Side-chain swaps in an antibody Fv against the bacterial UPF0235 protein C3F10_08020

Target, UPF0235 protein C3F10_08020 (residues named without a prefix): MARLSVRVTPRASRDSVEGFDADGTLRVRVTAAPADGAANAAVTKLLARTLDLPGRDIVLVSGATARQKVFEIPVELAEARTRVDAHRNR

Starting Fv (heavy chain H: and light chain L:, each numbered sequentially): VH: QVQLVQSGAEVKKPGASVKVSCKAFGYTFTNYMMHWVRQAPGQGLEWVGWIFPANGETNYAQKFQGRVTMTRDTSISTAYMELSRLRSDDTAVYYCARETVDGTGLDIWGQGTMVTVSS VL: DIQMTQSPSSVSASVGDRVTIACRASESIDLDLNWYQQRPGKAPQLLIYAASYLQSGVPSRFSGSGSGTDFTLTINSLQPEDFATYYCQQNESYPETFGGGTKLEIK

All structures here, and all judgments of whether a swap raises, lowers or preserves binding, are computed rather than measured.

1. L:Glu92Tyr changes a CDR-L3 glutamate that forms salt bridges with the target's Arg27 and Arg29 and a backbone hydrogen bond to Arg7. The prediction for this swap: probably a far better binder, and it becomes the baseline. The tyrosine lies against Arg29, and its backbone bonds to both Arg7 and Arg27. L:Asp32 switches its salt bridge from Arg67 to Arg29, and H:Asp102 gains contact with Pro10. A likely reading is that these strand arginines welcome an aromatic face while neighbouring acids balance their charge.

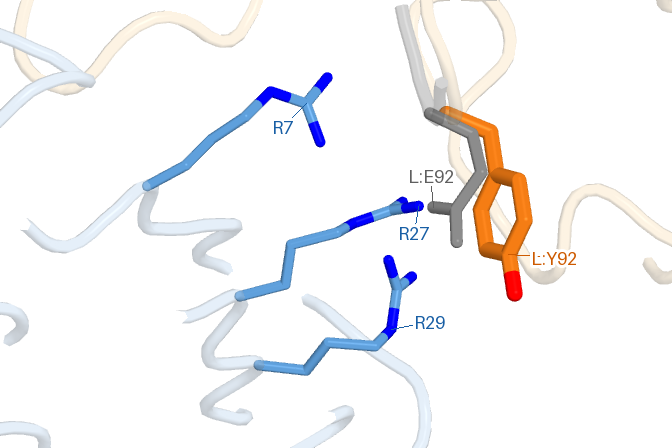
L:Glu92Tyr beside Arg7, Arg27 and Arg29, with the old side chain gray, the new one orange and target residues blue. These views use one predicted model apiece and draw its polar contacts as dashes; some don't hold up in repeat predictions, and the text doesn't count them.

2. L:Leu31Asp puts an acid in CDR-L1, where the leucine rests against Ser13 in a target loop. The Fv carrying it is predicted to underperform the baseline by a wide margin, so leucine stays. The aspartate cannot be placed with confidence, which leaves its contacts unknown. It may be costly to give up a nonpolar surface and insert another negative charge between L:Asp30 and L:Asp32.

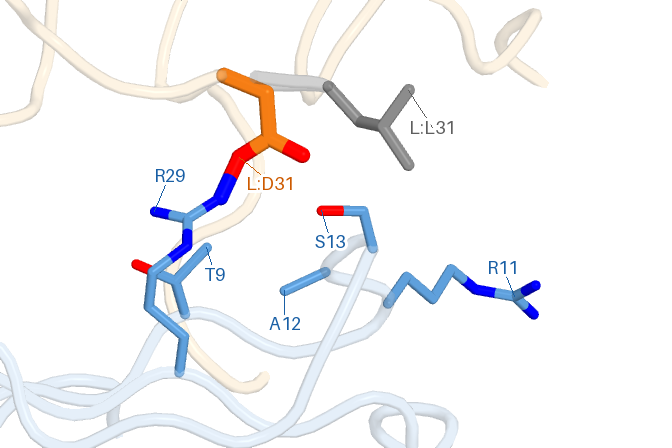
L:Leu31Asp with target residues Arg11, Ala12, Ser13 and Arg29.

3. H:Gly103Met adds a side chain to a CDR-H3 glycine whose backbone hydrogen-bonds to Arg67. The change seems to hurt predicted binding and is dropped. Methionine touches Pro10, Pro34, Thr65, Ala66 and Arg67, and new salt bridges form to Arg7, Arg11 and Arg67. However, the glycine's hydrogen bond disappears, and H:Asp102 loses its hold on Pro10, Thr65 and Lys69. The added bulk probably rearranges the loop at a cost the new contacts do not repay.

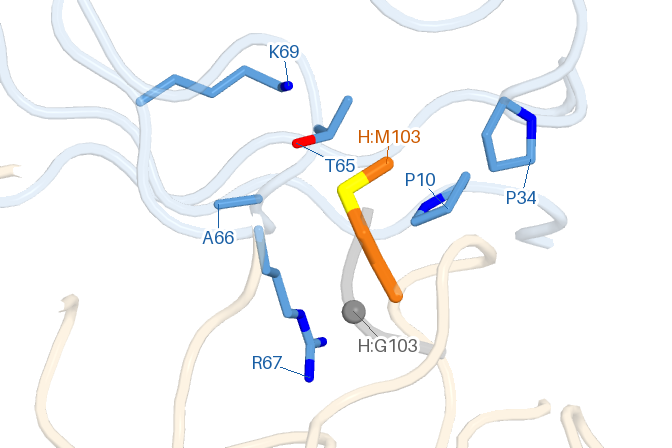
H:Gly103Met with target residues Pro10, Pro34, Thr65, Ala66 and Arg67.

4. H:Asp102Met replaces the adjacent CDR-H3 aspartate, which sits against Pro10 and Pro34, pairs backbone to backbone with Thr65, and forms a salt bridge with Lys69. With this swap the modelled complex appears less stable than the baseline, which stands. Methionine keeps the proline contacts and the backbone bond and reaches Val8, while H:Val101 meets Thr65. It also touches Lys69 but cannot pair with its charge. A short acid apparently suits this site better than a longer, nonpolar chain.

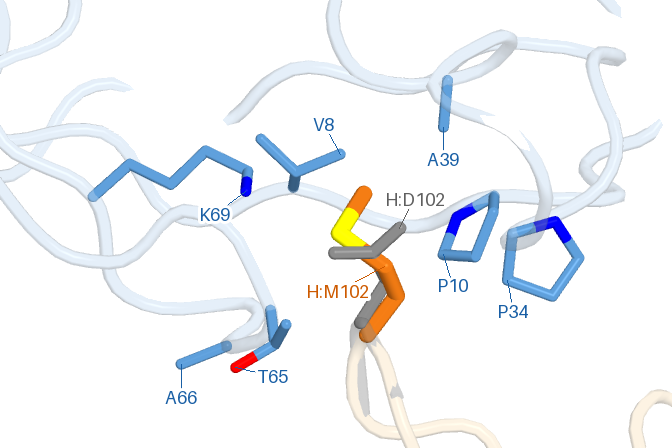
H:Asp102Met with target residues Val8, Pro10, Pro34, Thr65 and Lys69.

5. H:Thr104Phe enlarges a CDR-H3 residue that also lies against Pro10 and Pro34. The computed verdict: probably a far worse binder, so threonine remains. The ring touches both prolines and extends to Arg11, and H:Val101 contacts Thr65, but L:Ala50 loses its contact with Arg11. Phenylalanine may be intruding where the light chain already holds that arginine.

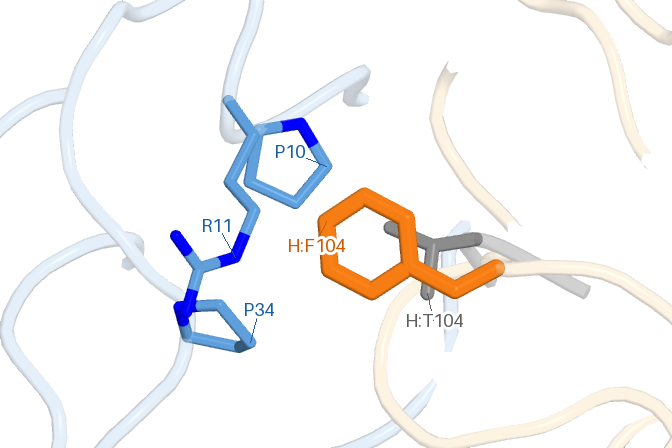
H:Thr104Phe with target residues Pro10, Arg11 and Pro34.

6. H:Met33Tyr alters a CDR-H1 methionine that lies along Ala66, Arg67 and Gln68, where a target loop runs into a strand. This variant falls far short of the baseline in predicted binding and is set aside. No reliable placement emerges for the tyrosine, so contacts cannot explain the result. Possibly a rigid ring cannot reproduce the fit of the flexible methionine.

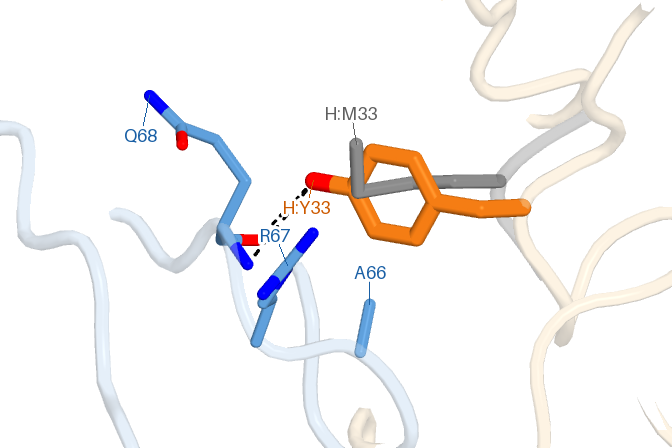
H:Met33Tyr with target residues Ala66, Arg67 and Gln68.

7. H:Ala54Glu lengthens a CDR-H2 residue that has no consistent contact with the target. The swap seems to help predicted binding, and it joins L:Glu92Tyr in the baseline. Glutamate reaches Ser62, resting against it and forming a hydrogen bond. The gain plausibly comes from engaging a polar partner beyond alanine's reach while leaving existing contacts intact.

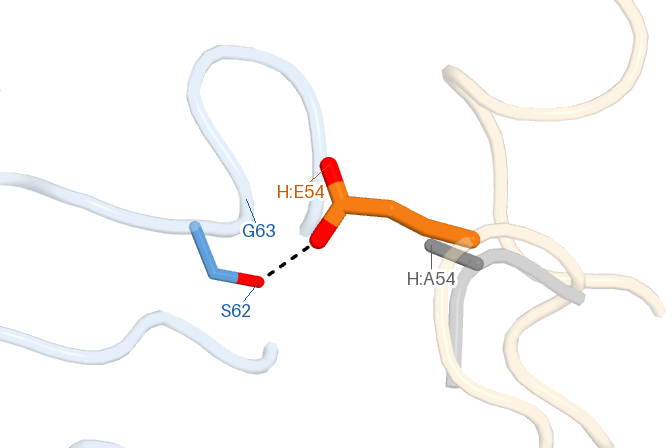
H:Ala54Glu with target residues Ser62 and Gly63.

8. L:Ser93Gln changes a CDR-L3 serine that only grazes Arg7 and Arg27. Carrying it, the modelled complex appears about as stable as the baseline, and serine is retained. Glutamine merely brushes the same arginines. Its extra length presumably brings no useful partner within range.

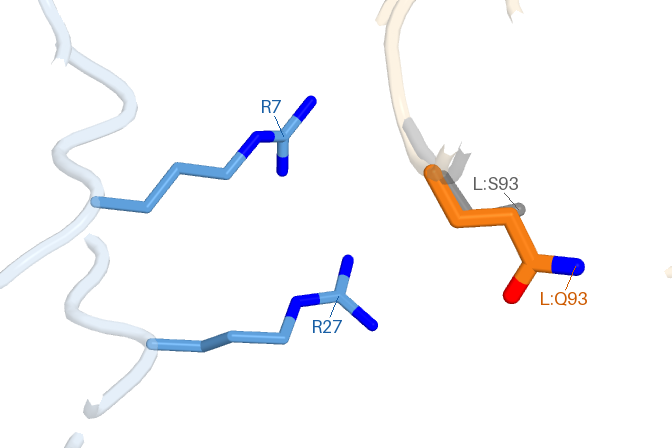
L:Ser93Gln with target residues Arg7 and Arg27.

9. H:Met33Ala shortens the CDR-H1 methionine that contacts Ala66, Arg67 and Gln68. The prediction: probably a much worse binder, leaving the baseline unchanged. Alanine makes no lasting contact with the target. Since both a small residue and a large aromatic fare badly, the position seems to depend on methionine's combination of reach and pliable shape.

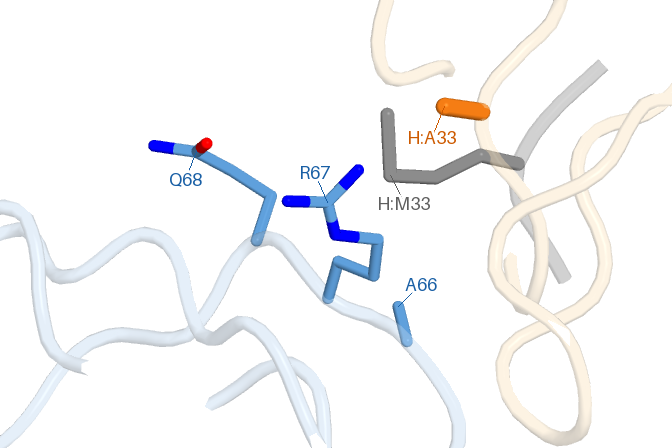
H:Met33Ala with target residues Ala66, Arg67 and Gln68.

10. H:Thr100Gly removes the side chain of a CDR-H3 residue in only marginal contact with Thr65. The resulting Fv is predicted to outperform the baseline, and the swap is carried forward with L:Glu92Tyr and H:Ala54Glu. Glycine is just as marginal against Thr65, and H:Thr104 loses contact with Pro10, so the contacts do not account for the gain. Glycine's backbone freedom might let the loop adopt a less strained shape.

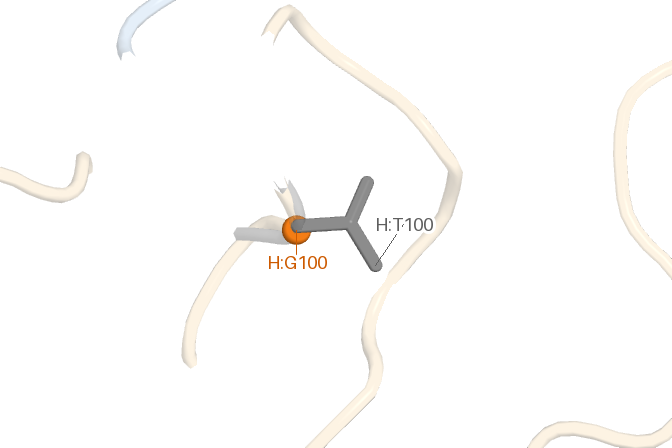
H:Thr100Gly, with no target residue near enough to be drawn.

11. H:Asp102Glu adds a methylene to the CDR-H3 acid that engages Pro10, Pro34, the Thr65 backbone and Lys69. In the prediction this change seems to hurt, and aspartate stays. Glutamate preserves all those interactions, including the salt bridge, and adds packing against Thr65 and Lys69. No lost contact explains the decline. Taken with the methionine result, it suggests that side-chain length matters here and that charge alone is not enough.

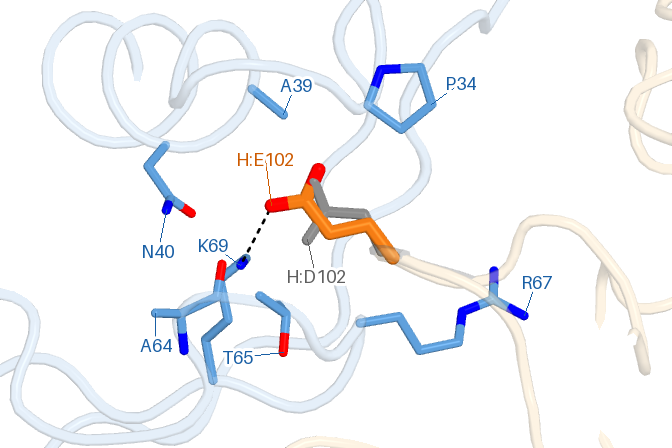
H:Asp102Glu with target residues Pro34, Thr65 and Lys69.

12. L:Tyr94Asp replaces a CDR-L3 tyrosine that leans on Arg7 and hydrogen-bonds to it. The computed complex looks about as stable as the baseline, so the swap is not adopted. Aspartate forms salt bridges with Arg7 and Arg67, while L:Asn91 loses its backbone bond to Arg67 and L:Ala50 parts from Arg11. The new charge pairs probably just offset what is given up.

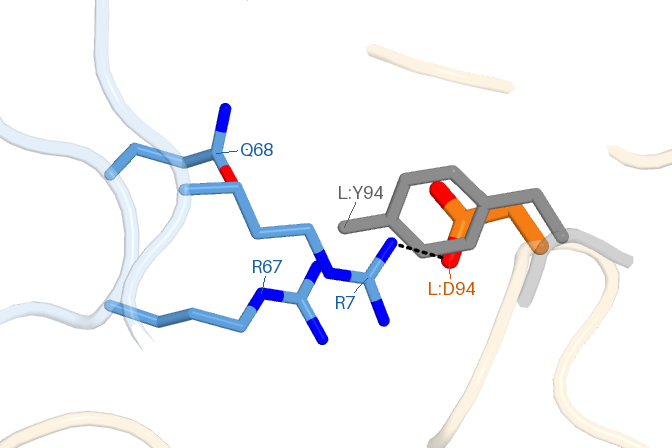
L:Tyr94Asp with target residues Arg7, Arg67 and Gln68.

13. H:Trp50Tyr exchanges aromatics in CDR-H2, where tryptophan sits against Gln68. The computed verdict: probably a neutral change, and tryptophan is kept. Tyrosine covers Gln68 as well, and L:Tyr94 gains a hydrogen bond to that glutamine. Either ring seems to supply the surface this position needs.

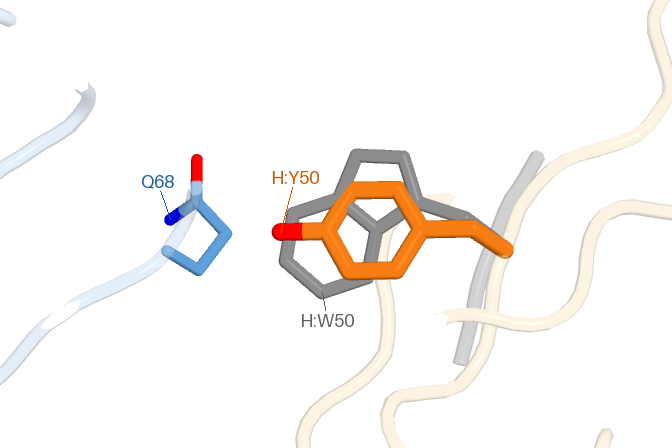
H:Trp50Tyr with target residue Gln68.

14. H:Asp102Trp puts an indole in place of the CDR-H3 aspartate that contacts Pro10, Pro34, Thr65 and Lys69. This Fv is predicted to bind far less well than the baseline and is discarded. Tryptophan keeps the Thr65 backbone bond, touches the old partners, and spreads onto Val8, Ala39, Asn40 and Val43. H:Glu54 gains a bond to the Gly63 backbone, but the Lys69 salt bridge and the bond from L:Tyr94 to Arg7 are lost. Broader packing apparently cannot replace the fit of a compact acid.

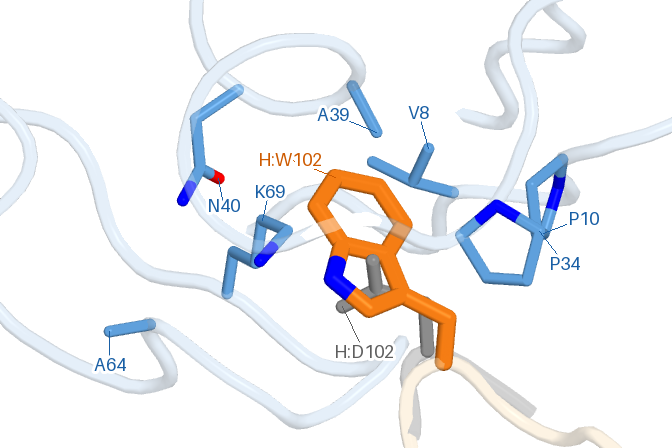
H:Asp102Trp with target residues Val8, Pro10, Pro34, Ala39, Asn40 and Lys69.

15. L:Tyr94His substitutes a smaller ring for the CDR-L3 tyrosine that touches and hydrogen-bonds to Arg7. The change seems to do essentially nothing to predicted binding, so tyrosine stays. Histidine maintains both interactions. H:Glu57 gains a hydrogen bond to Gln68 and L:Glu96 a salt bridge to Arg7, while the backbones of L:Asn91 and L:Tyr92 let go of Arg7. As with aspartate, gains and losses appear to cancel at a position that still engages this arginine.

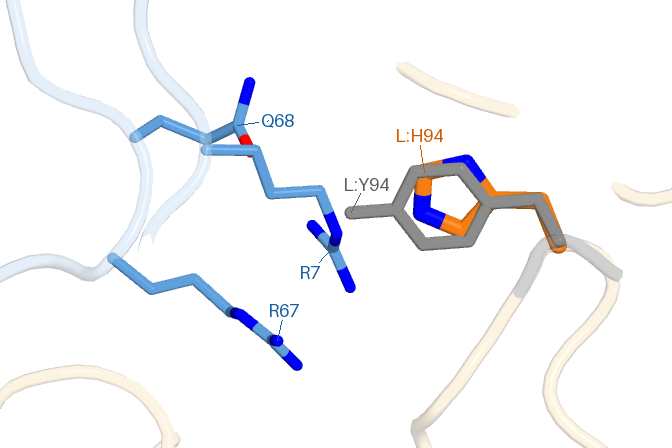
L:Tyr94His with target residues Arg7, Arg67 and Gln68.

16. H:Asn31Gln lengthens a CDR-H1 residue whose backbone hydrogen-bonds to Thr65. With this swap the modelled complex appears about as stable as the baseline, which is retained. Glutamine makes the same bond, although L:Tyr94 loses its hydrogen bond to Arg7. A contact made through the main chain is probably insensitive to so conservative a swap.

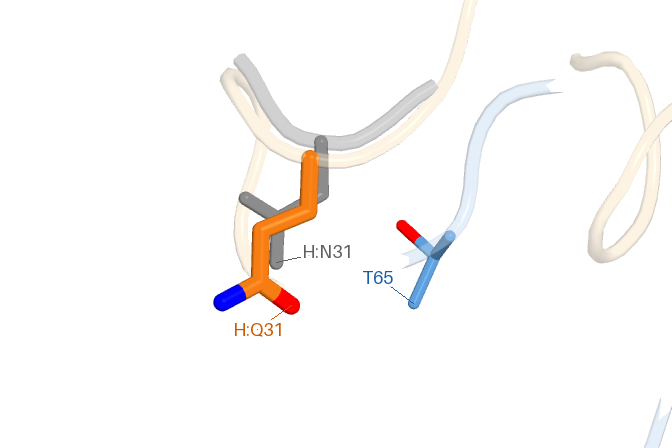
H:Asn31Gln with target residue Thr65.

The best design of the series carries L:Glu92Tyr, H:Ala54Glu and H:Thr100Gly. It is predicted to bind far better than the starting Fv, and its interface is modelled with confidence.

Its sequence: VH: QVQLVQSGAEVKKPGASVKVSCKAFGYTFTNYMMHWVRQAPGQGLEWVGWIFPENGETNYAQKFQGRVTMTRDTSISTAYMELSRLRSDDTAVYYCAREGVDGTGLDIWGQGTMVTVSS VL: DIQMTQSPSSVSASVGDRVTIACRASESIDLDLNWYQQRPGKAPQLLIYAASYLQSGVPSRFSGSGSGTDFTLTINSLQPEDFATYYCQQNYSYPETFGGGTKLEIK

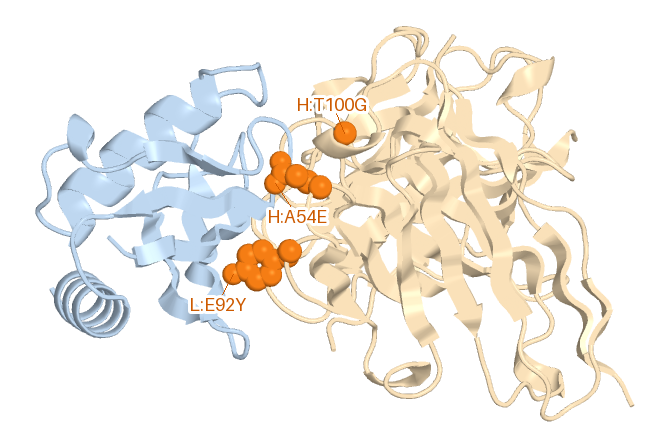
The whole final complex, with the target pale blue, the Fv pale orange and the side chains that differ from the start as orange spheres.

On the light-chain side, the predictions favor a mixture of aromatic surfaces and acids against the target's arginines. Tyrosine is strongly preferred to glutamate at L:92, where it lies against Arg27 and Arg29 while L:Asp30 and L:Asp32 supply the salt bridges to Arg29. Leucine is favored at L:31, beside Ala12 and Ser13. L:94 accepts tyrosine, histidine or aspartate, each of which engages Arg7.

On the heavy-chain side, they favor a close fit along the stretch from Ser62 to Lys69 and against Pro10 and Pro34. That means a flexible methionine at H:33, either tryptophan or tyrosine at H:50, and a glutamate at H:54 to reach Ser62. CDR-H3 does best with compact residues: glycine at H:100 and H:103, aspartate at H:102 facing Lys69, and threonine at H:104.

The predictions argue against larger side chains at H:102 to H:104, even when these touch more of the target, and against alanine or tyrosine at H:33 and aspartate at L:31. Lengthening H:31 or L:93 to glutamine brings no expected benefit.